# Side-chain substitutions in a minibinder against RsfS

A tryptophan on a β-strand marks the site studied here on the ribosomal silencing factor RsfS from Gammaproteobacteria. Hydrophobic and acidic strand residues surround it, flanked by helices and a serine-bearing loop.

Target sequence: MKKDSGKLKKLIIKILDDLKIEEIVALDVKPLTSITDFMIIGTGRSSRHIQSAAEKLIDEARKQGYRHLTLESDKGLGWTLVDFNDAIVHLMLPEARQLYALEKLWGTEKK

Starting binder, 92 residues: MSEEELLEEKRDEFIERIKEALRRIAERHGITDEEFFEEARKLIEIYRDRLEGPIVYKSLLFHLKKLLRKYGVSADELEEVYKRAYKELFGQ

Here is the predicted structure of the unmutated complex.
């Protein structure tokens, strides 16, 4: 089956929304790097919510033919990453998201 | 020297250690593709201003490891150099 990164992006967003992940942002990073096509960032309410959402995202995406490559997490930092190759998903607690502001780093303007 | 200037020097030193490790790894594994080095430079530049932050540190490391895997190269040496440099320069 042909894999389409735009289709993968839409699927991930839908799954995360169903899992009550908030403030979902999808960035097209193809102009900035060849490593992946999309960076998707969302906010979870707790470390348990983030971990559960990442696991369910992986399972649900697999049912649709999209396998993840890696899952990385750091409970102390309130951050979890799931790599689907053509999209990289960051799930973060509100404090971590505000402090590190990954979407600003991947934007067009540096501070 | 101000605290900002000291931090910028630590960022510069960190970056130089990572670039040197990538050069050594590329040489050992026969990577001559300029795209490899250009991509590594782009990733480092994206994260440069916040390198001391724990999530930024982990995210940059993740992307550099992904780049090495794209070229079929183990990321273990890079990860070792990266973690050591971070601890020595930023105290983690």
């Amino acid at each position: 089956m042909k894999k389409d990164s735009g289709k993968l992006k839409k699927l991930i967003i839908k799954i995360l929304d169903d899992l009550k992940i908030e403030e979902i942002v999808a960035l097209d990073v193809k102009p900035l790097t060849s490593i992946t096509d999309f960076m998707i960032i969302g906010t979870g309410r707790s470390s348990r919510h983030i971990q559960s959402a990442a696991e369910k995202l992986i399972d649900e995406a697999r049912k649709q033919g999209y396998r993840h490559l890696t899952l990385e997490s750091d409970k102390g930092l309130g951050w979890t990453l799931v790599d689907f190759n053509d999209a990289i998903v960051h799930l973060m607690l509100p404090e971590a998201r505000q402090l590190y502001a990954l979407e600003k780093l991947w934007g067009t303007e540096k501070k | 020297m101000s605290e900002e200037e000291l931090l910028e020097e630590k960022r510069d030193e960190f970056i130089e250690r990572i670039k040197e490790a990538l050069r050594r790894i590329a040489e050992r594994h026969g990577i001559t593709d300029e795209e490899f080095f250009e991509e590594a430079r782009k990733l480092i530049e994206i994260y440069r201003d916040r390198l001391e932050g724990p999530i930024v540190y982990k995210s940059l490391l993740f992307h550099l490891k992904k780049l090495l895997r794209k070229y079929g190269v183990s990321a273990d040496e890079l990860e070792e150099v990266y973690k050591r440099a971070y601890k020595e320069l930023f105290g983690q």

Nothing was measured in a laboratory; structures and outcomes alike were computed.

The binder's helix 3 lay across the target's strands, with Ile55 and Lys58 against target Trp79 and Phe62 against target Leu81, Asp83 and Ile88. Helix 2 met the target's Ser34 loop and its helical residues Leu105 and Trp106. Each trial altered the binder and was compared with the incumbent, the best design so far.

## Trial 1: Lys66→Phe

Lys66→Phe, in helix 3, ranked far worse. The lysine had formed a salt bridge with target Asp83, hydrogen-bonded to Asn85 and rested against Ile35 and Ile88. Phenylalanine offers neither charge nor a side-chain donor, which may explain why the binder could no longer be placed reliably.

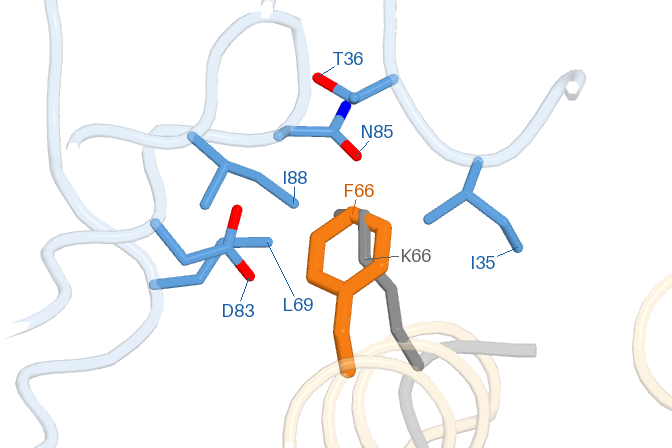
Lys66→Phe near target Ile35, Asp83 and Asn85, with the old side chain gray, the new orange and target residues blue. These views use one predicted model apiece and draw its polar contacts as dashes; the text counts only contacts that most of the models share.

## Trial 2: Lys66→His

Lys66→His was predicted to be harmful. Histidine hydrogen-bonded to target Asp83 and the Ile35 backbone, but the salt bridge disappeared, as did the bond from binder Lys70 to target Ser34. A shorter, mostly neutral side chain apparently replaced lysine only in part.

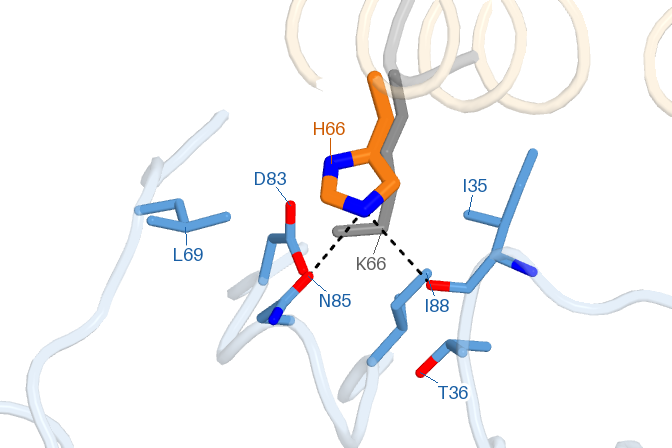
Lys66→His near target Ile35, Asp83 and Asn85.

## Trial 3: Glu39→Asp

In helix 2, Glu39→Asp was predicted to be harmless, though it was not kept. The shorter acid retained hydrogen bonds to target Ser34 but lost Thr33. New bonds, from binder Glu35 to target Ser34 and binder Arg50 to the target's Leu99 backbone, may have compensated.

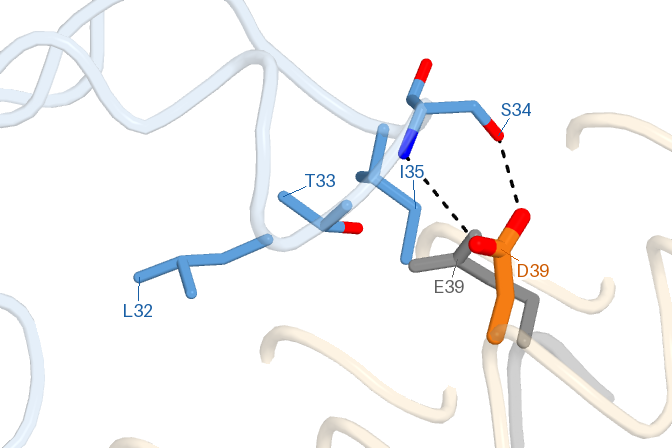
Glu39→Asp beside target Thr33 and Ser34.

## Trial 4: Lys42→His/Leu67→Ile

The pair Lys42→His/Leu67→Ile ranked worse. In helix 2, histidine leaned on target Leu32 and bonded to its backbone, where lysine had only grazed it. In helix 3, isoleucine preserved leucine's contact with target Ile35. Binder Lys66 lost its packing against target Asp83, but neither substitution could be blamed alone.

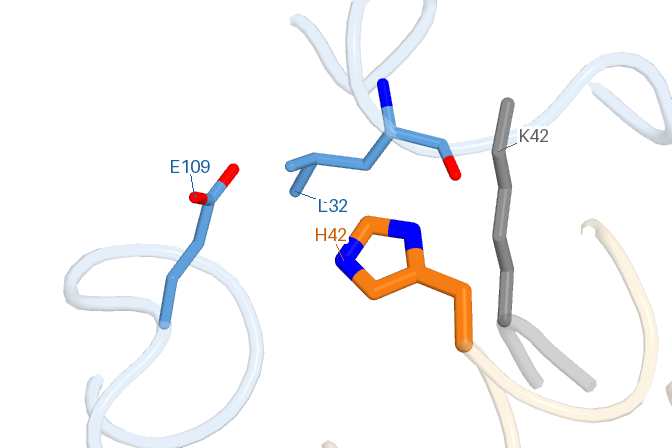
Lys42→His near target Leu32 and Glu109.

## Trial 5: Lys66→Gln

Lys66→Gln was predicted to be very harmful, and no dependable binding arrangement emerged. Glutamine can donate hydrogen bonds but cannot reproduce the salt bridge to target Asp83, suggesting that polarity alone was insufficient.

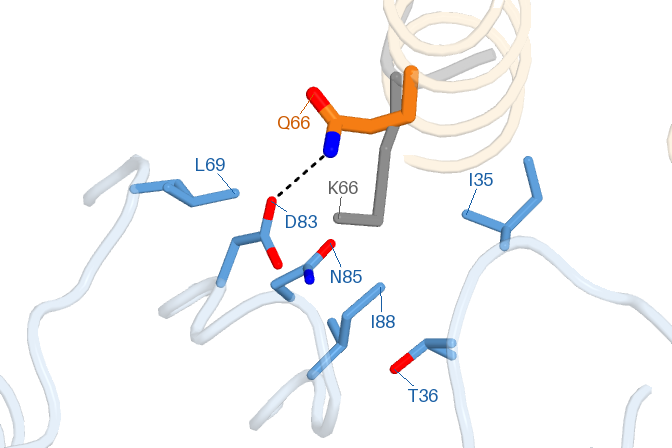
Lys66→Gln near target Ile35, Asp83 and Asn85.

## Trial 6: Arg50→Lys

With Arg50→Lys in a binder loop, the design ranked about the same, and the incumbent stayed. Lysine still touched target Leu105 but lacked arginine's hydrogen bond to the Tyr100 backbone, while binder Lys58 lost its packing against target Asp74. Both lost contacts seemed dispensable here.

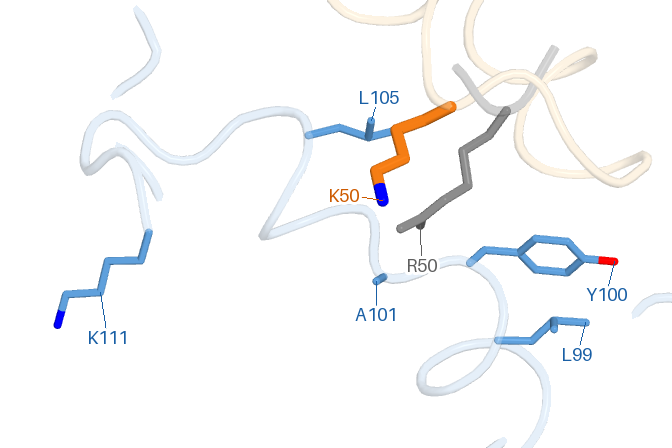
Arg50→Lys near target Tyr100 and Leu105.

## Trial 7: Ser59→Val

Ser59→Val, in helix 3, ranked better and was carried forward. Serine had scarcely reached target His90, whereas valine nestled against both His90 and Trp79. Binder His63 also gained contact with target Ile35. A small hydrophobic side chain probably covered the two rings better than a hydroxyl could.

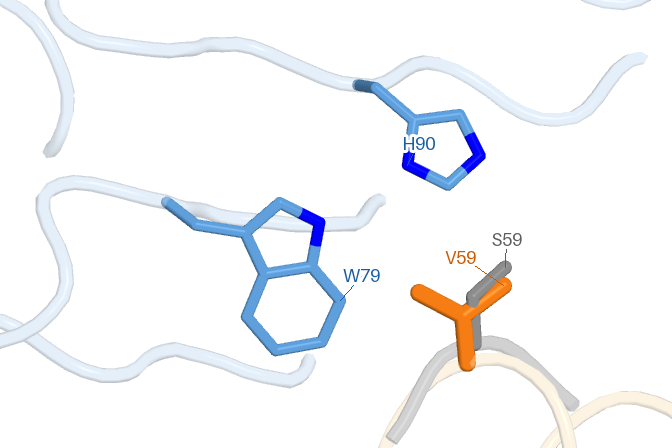
Ser59→Val beside target Trp79 and His90.

## Trial 8: Glu39→Asp/Arg50→Gln

Together, Glu39→Asp/Arg50→Gln were predicted to be helpful, and both entered the incumbent. Aspartate kept a hydrogen bond to target Ser34 while giving up that residue's backbone and Thr33. Glutamine traded arginine's contact with target Leu105 for packing against Tyr100 and a bond to its backbone. Aspartate alone had been neutral earlier, hinting at a role for glutamine, but glutamine was never tested separately.

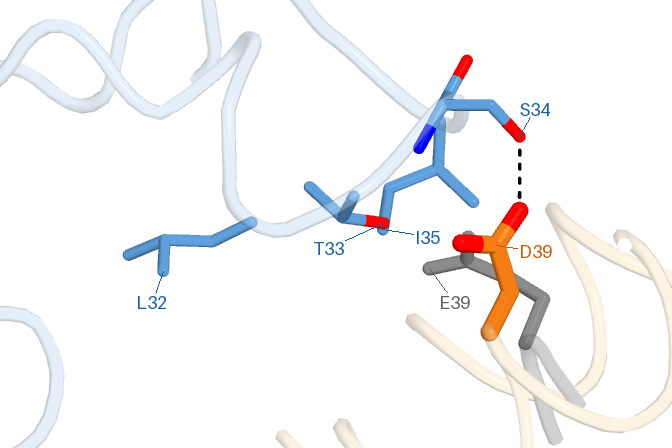
Glu39→Asp beside target Thr33, Ser34 and Ile35.

## Trial 9: Leu43→Phe

Leu43→Phe, in helix 2, left the ranking essentially unchanged and was not adopted. The ring kept leucine's contact with target Trp106 and also reached Thr33 and Ile35. There appeared to be room for it, but the added contacts brought no evident benefit.

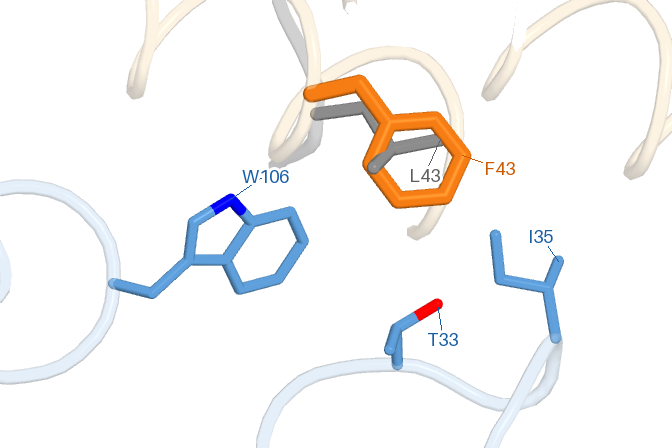
Leu43→Phe among target Thr33, Ile35 and Trp106.

## Trial 10: Ile55→His

Ile55→His, in helix 3, ranked far worse. Isoleucine had sat among target Leu77, Trp79, Met92 and Tyr100; histidine touched only Leu99 and Tyr100. Binder Tyr47, Pro54 and Val59 also lost packing contacts. The polar ring probably fitted this hydrophobic cluster poorly and shifted the wider interface.

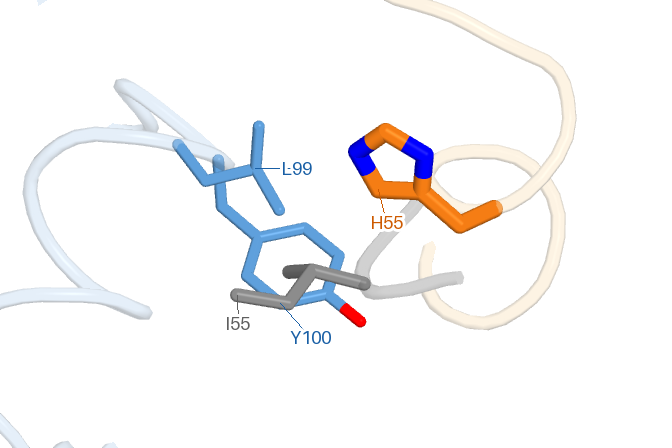
Ile55→His near target Leu99 and Tyr100, with the old binder superposed on the new pose.

## Trial 11: Tyr47→Met

The helix 2 substitution Tyr47→Met was predicted to be harmful. Tyrosine had lain against target Leu105 and Trp106 and hydrogen-bonded to the latter. Methionine retained only the Trp106 packing, so the ring, its hydroxyl or both likely mattered.

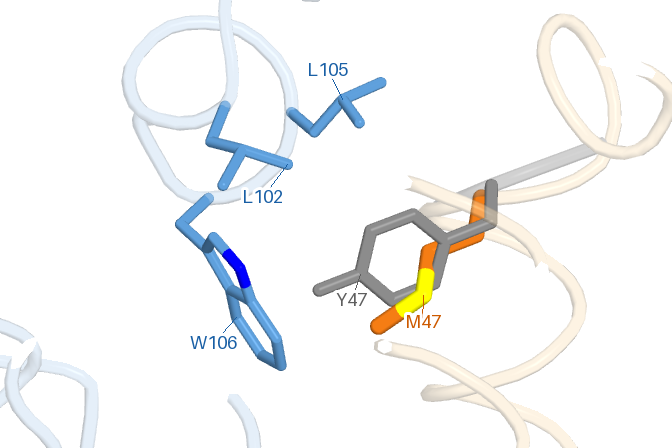
Tyr47→Met near target Leu102, Leu105 and Trp106.

## Trial 12: Lys66→Glu

The charge reversal Lys66→Glu ranked far worse, leaving the binder's position uncertain. An acid replaced the partner of target Asp83, presumably turning attraction into repulsion. Every replacement tried here was consistent with a need for positive charge.

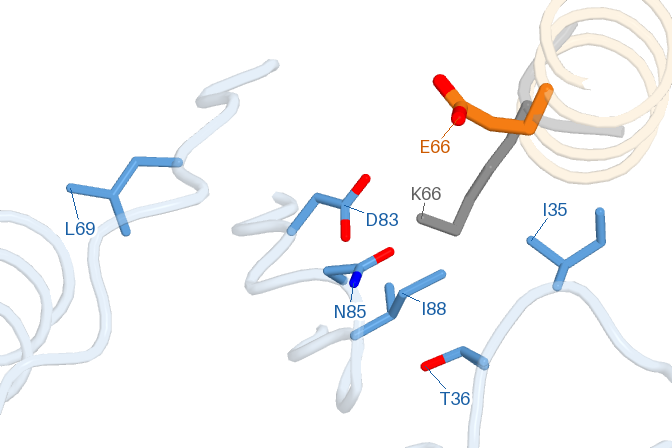
Lys66→Glu near target Ile35, Asp83 and Asn85.

## Trial 13: Val59→Leu

Val59→Leu was predicted to be harmful. Leucine kept valine's contacts with target Trp79 and His90 and extended to Leu102, but binder Ile55 lost touch with target Met92. The longer side chain may have disturbed the seating of its helical neighbour.

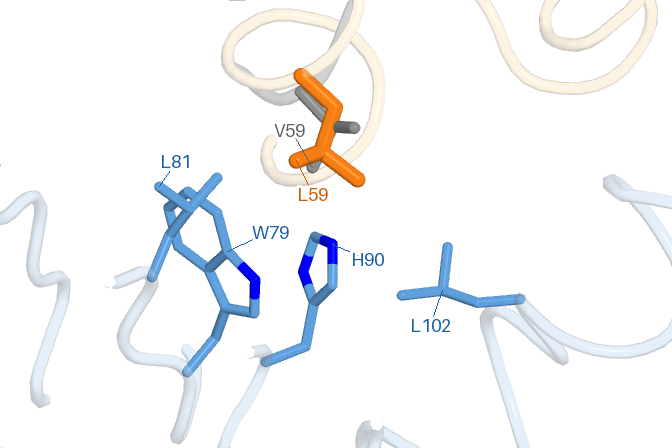
Val59→Leu among target Trp79, His90 and Leu102.

## Trial 14: Glu35→His

Glu35→His, in helix 2, was predicted to be harmless, and the incumbent stood. Glutamate had only brushed target Ser34, and histidine made no consistent target contact, as befits a peripheral position.

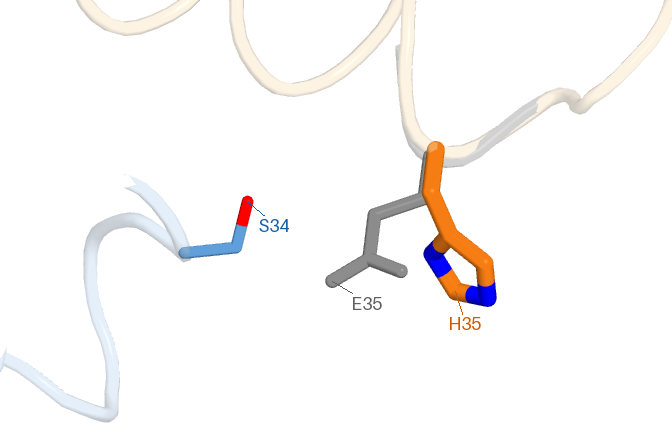
Glu35→His near target Ser34.

## Trial 15: Ile46→Trp/Val59→Met

The design carrying Ile46→Trp/Val59→Met ranked far worse. In helix 2, tryptophan kept target Leu105 and bonded to its backbone, but exchanged Trp106 for Leu32. Methionine, like leucine before it, reached target Leu102 in addition to Trp79 and His90. Elsewhere, binder Lys65 gained a salt bridge to target Glu72, while binder Leu67 left target Ile35. Added bulk may have displaced the helices, though the two effects could not be separated.

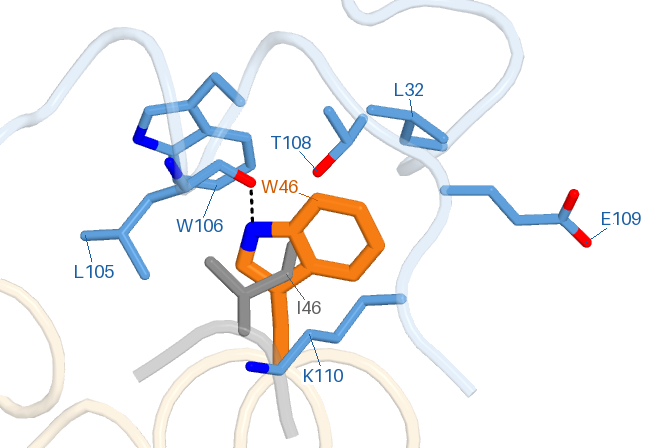
Ile46→Trp near target Leu32, Leu105 and Trp106.

## Trial 16: Ile55→Ala

Ile55→Ala was predicted to be very harmful. Alanine retained target Tyr100 but lost Leu77, Trp79 and Met92. Binder Lys58 and Val59 also parted from target Trp79 and His90, respectively. Taken with the histidine result, this suggested that position 55 needed both bulk and hydrophobicity.

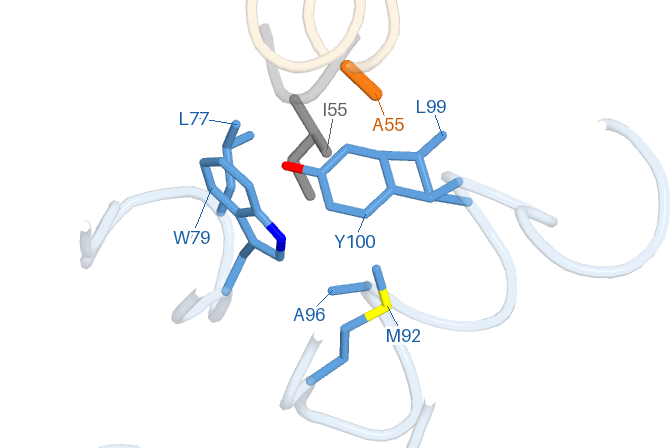
Ile55→Ala among target Leu77, Trp79, Met92 and Tyr100.

## Trial 17: His63→Asp

His63→Asp, in helix 3, ranked better and was retained. The incumbent's histidine had rested against target Trp106, whereas aspartate touched Ile35. Binder Phe62 gained target Thr70 and binder Lys66 bonded to the target's Asn85 backbone, although binder Val56 lost target Tyr100. The smaller residue may have let the helix settle differently, but the contacts did not explain why an acid suited this spot.

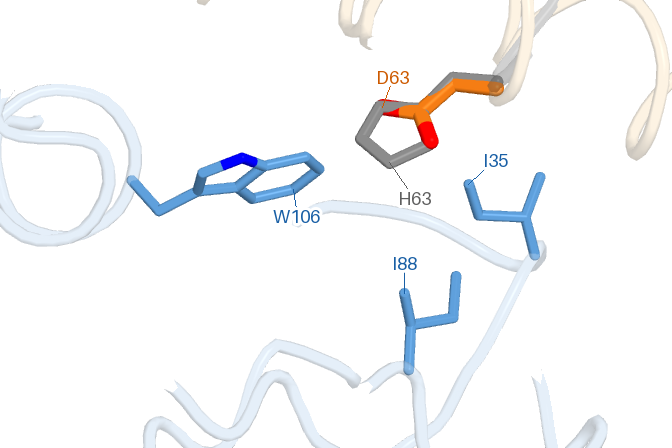
His63→Asp among target Ile35, Ile88 and Trp106.

## Trial 18: Asp39→Thr/Lys58→Trp

Asp39→Thr/Lys58→Trp was predicted to be harmful. Threonine preserved the hydrogen bond to target Ser34. In helix 3, tryptophan spread over target Glu72, Ser73, Asp74, Trp79 and Leu81 but forfeited lysine's Asp74 salt bridge and Leu77 contact. Binder Pro54, Ile55 and Val59 also lost contacts. Lost charge and added bulk were plausible causes, but neither substitution was isolated.

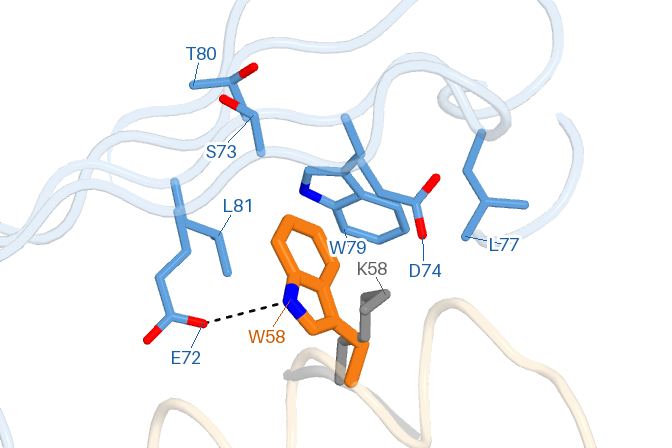
Lys58→Trp near target Glu72, Asp74, Leu77 and Trp79.

## The final design and the target's preferences

The best design came from trial 17 and carried Glu39→Asp/Arg50→Gln/Ser59→Val/His63→Asp. It ranked far better than the start, with a confidently predicted interface.

Final sequence: MSEEELLEEKRDEFIERIKEALRRIAERHGITDEEFFEDARKLIEIYRDQLEGPIVYKVLLFDLKKLLRKYGVSADELEEVYKRAYKELFGQ

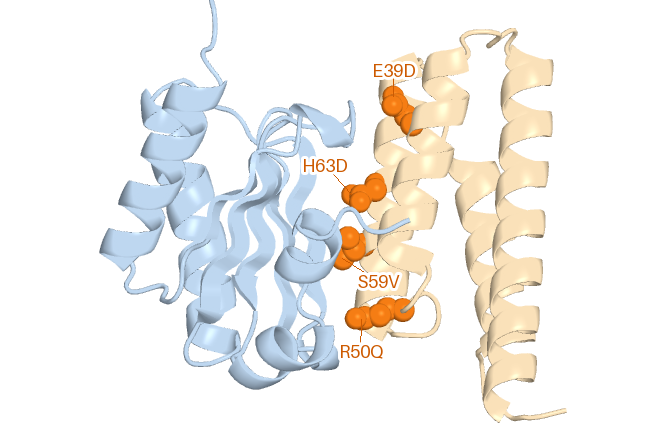
The final complex, with the target pale blue, the binder pale orange and side chains differing from the start as orange spheres.

The predictions favored an interface carried by the binder's helix 3. Position 66 called for lysine opposite target Asp83, position 55 for a substantial hydrophobe such as isoleucine, and position 59 for compact valine against target Trp79 and His90. Aspartate was preferred to histidine at 63. With less direct support, lysine suited position 58 opposite target Asp74.

On helix 2, the predictions favored tyrosine at 47 against target Leu105 and Trp106, alongside hydrophobic residues at 43 and 46. Binder Asp39, bonded to target Ser34, was favored jointly with Gln50, although the glutamine showed no steady contact in the final complex.

The changes to avoid, by these predictions, were removing the positive charge at binder position 66, making 55 small or polar, and enlarging 59 beyond valine. Larger side chains often touched more of the target without ranking better, so a new contact was best weighed against those lost around it.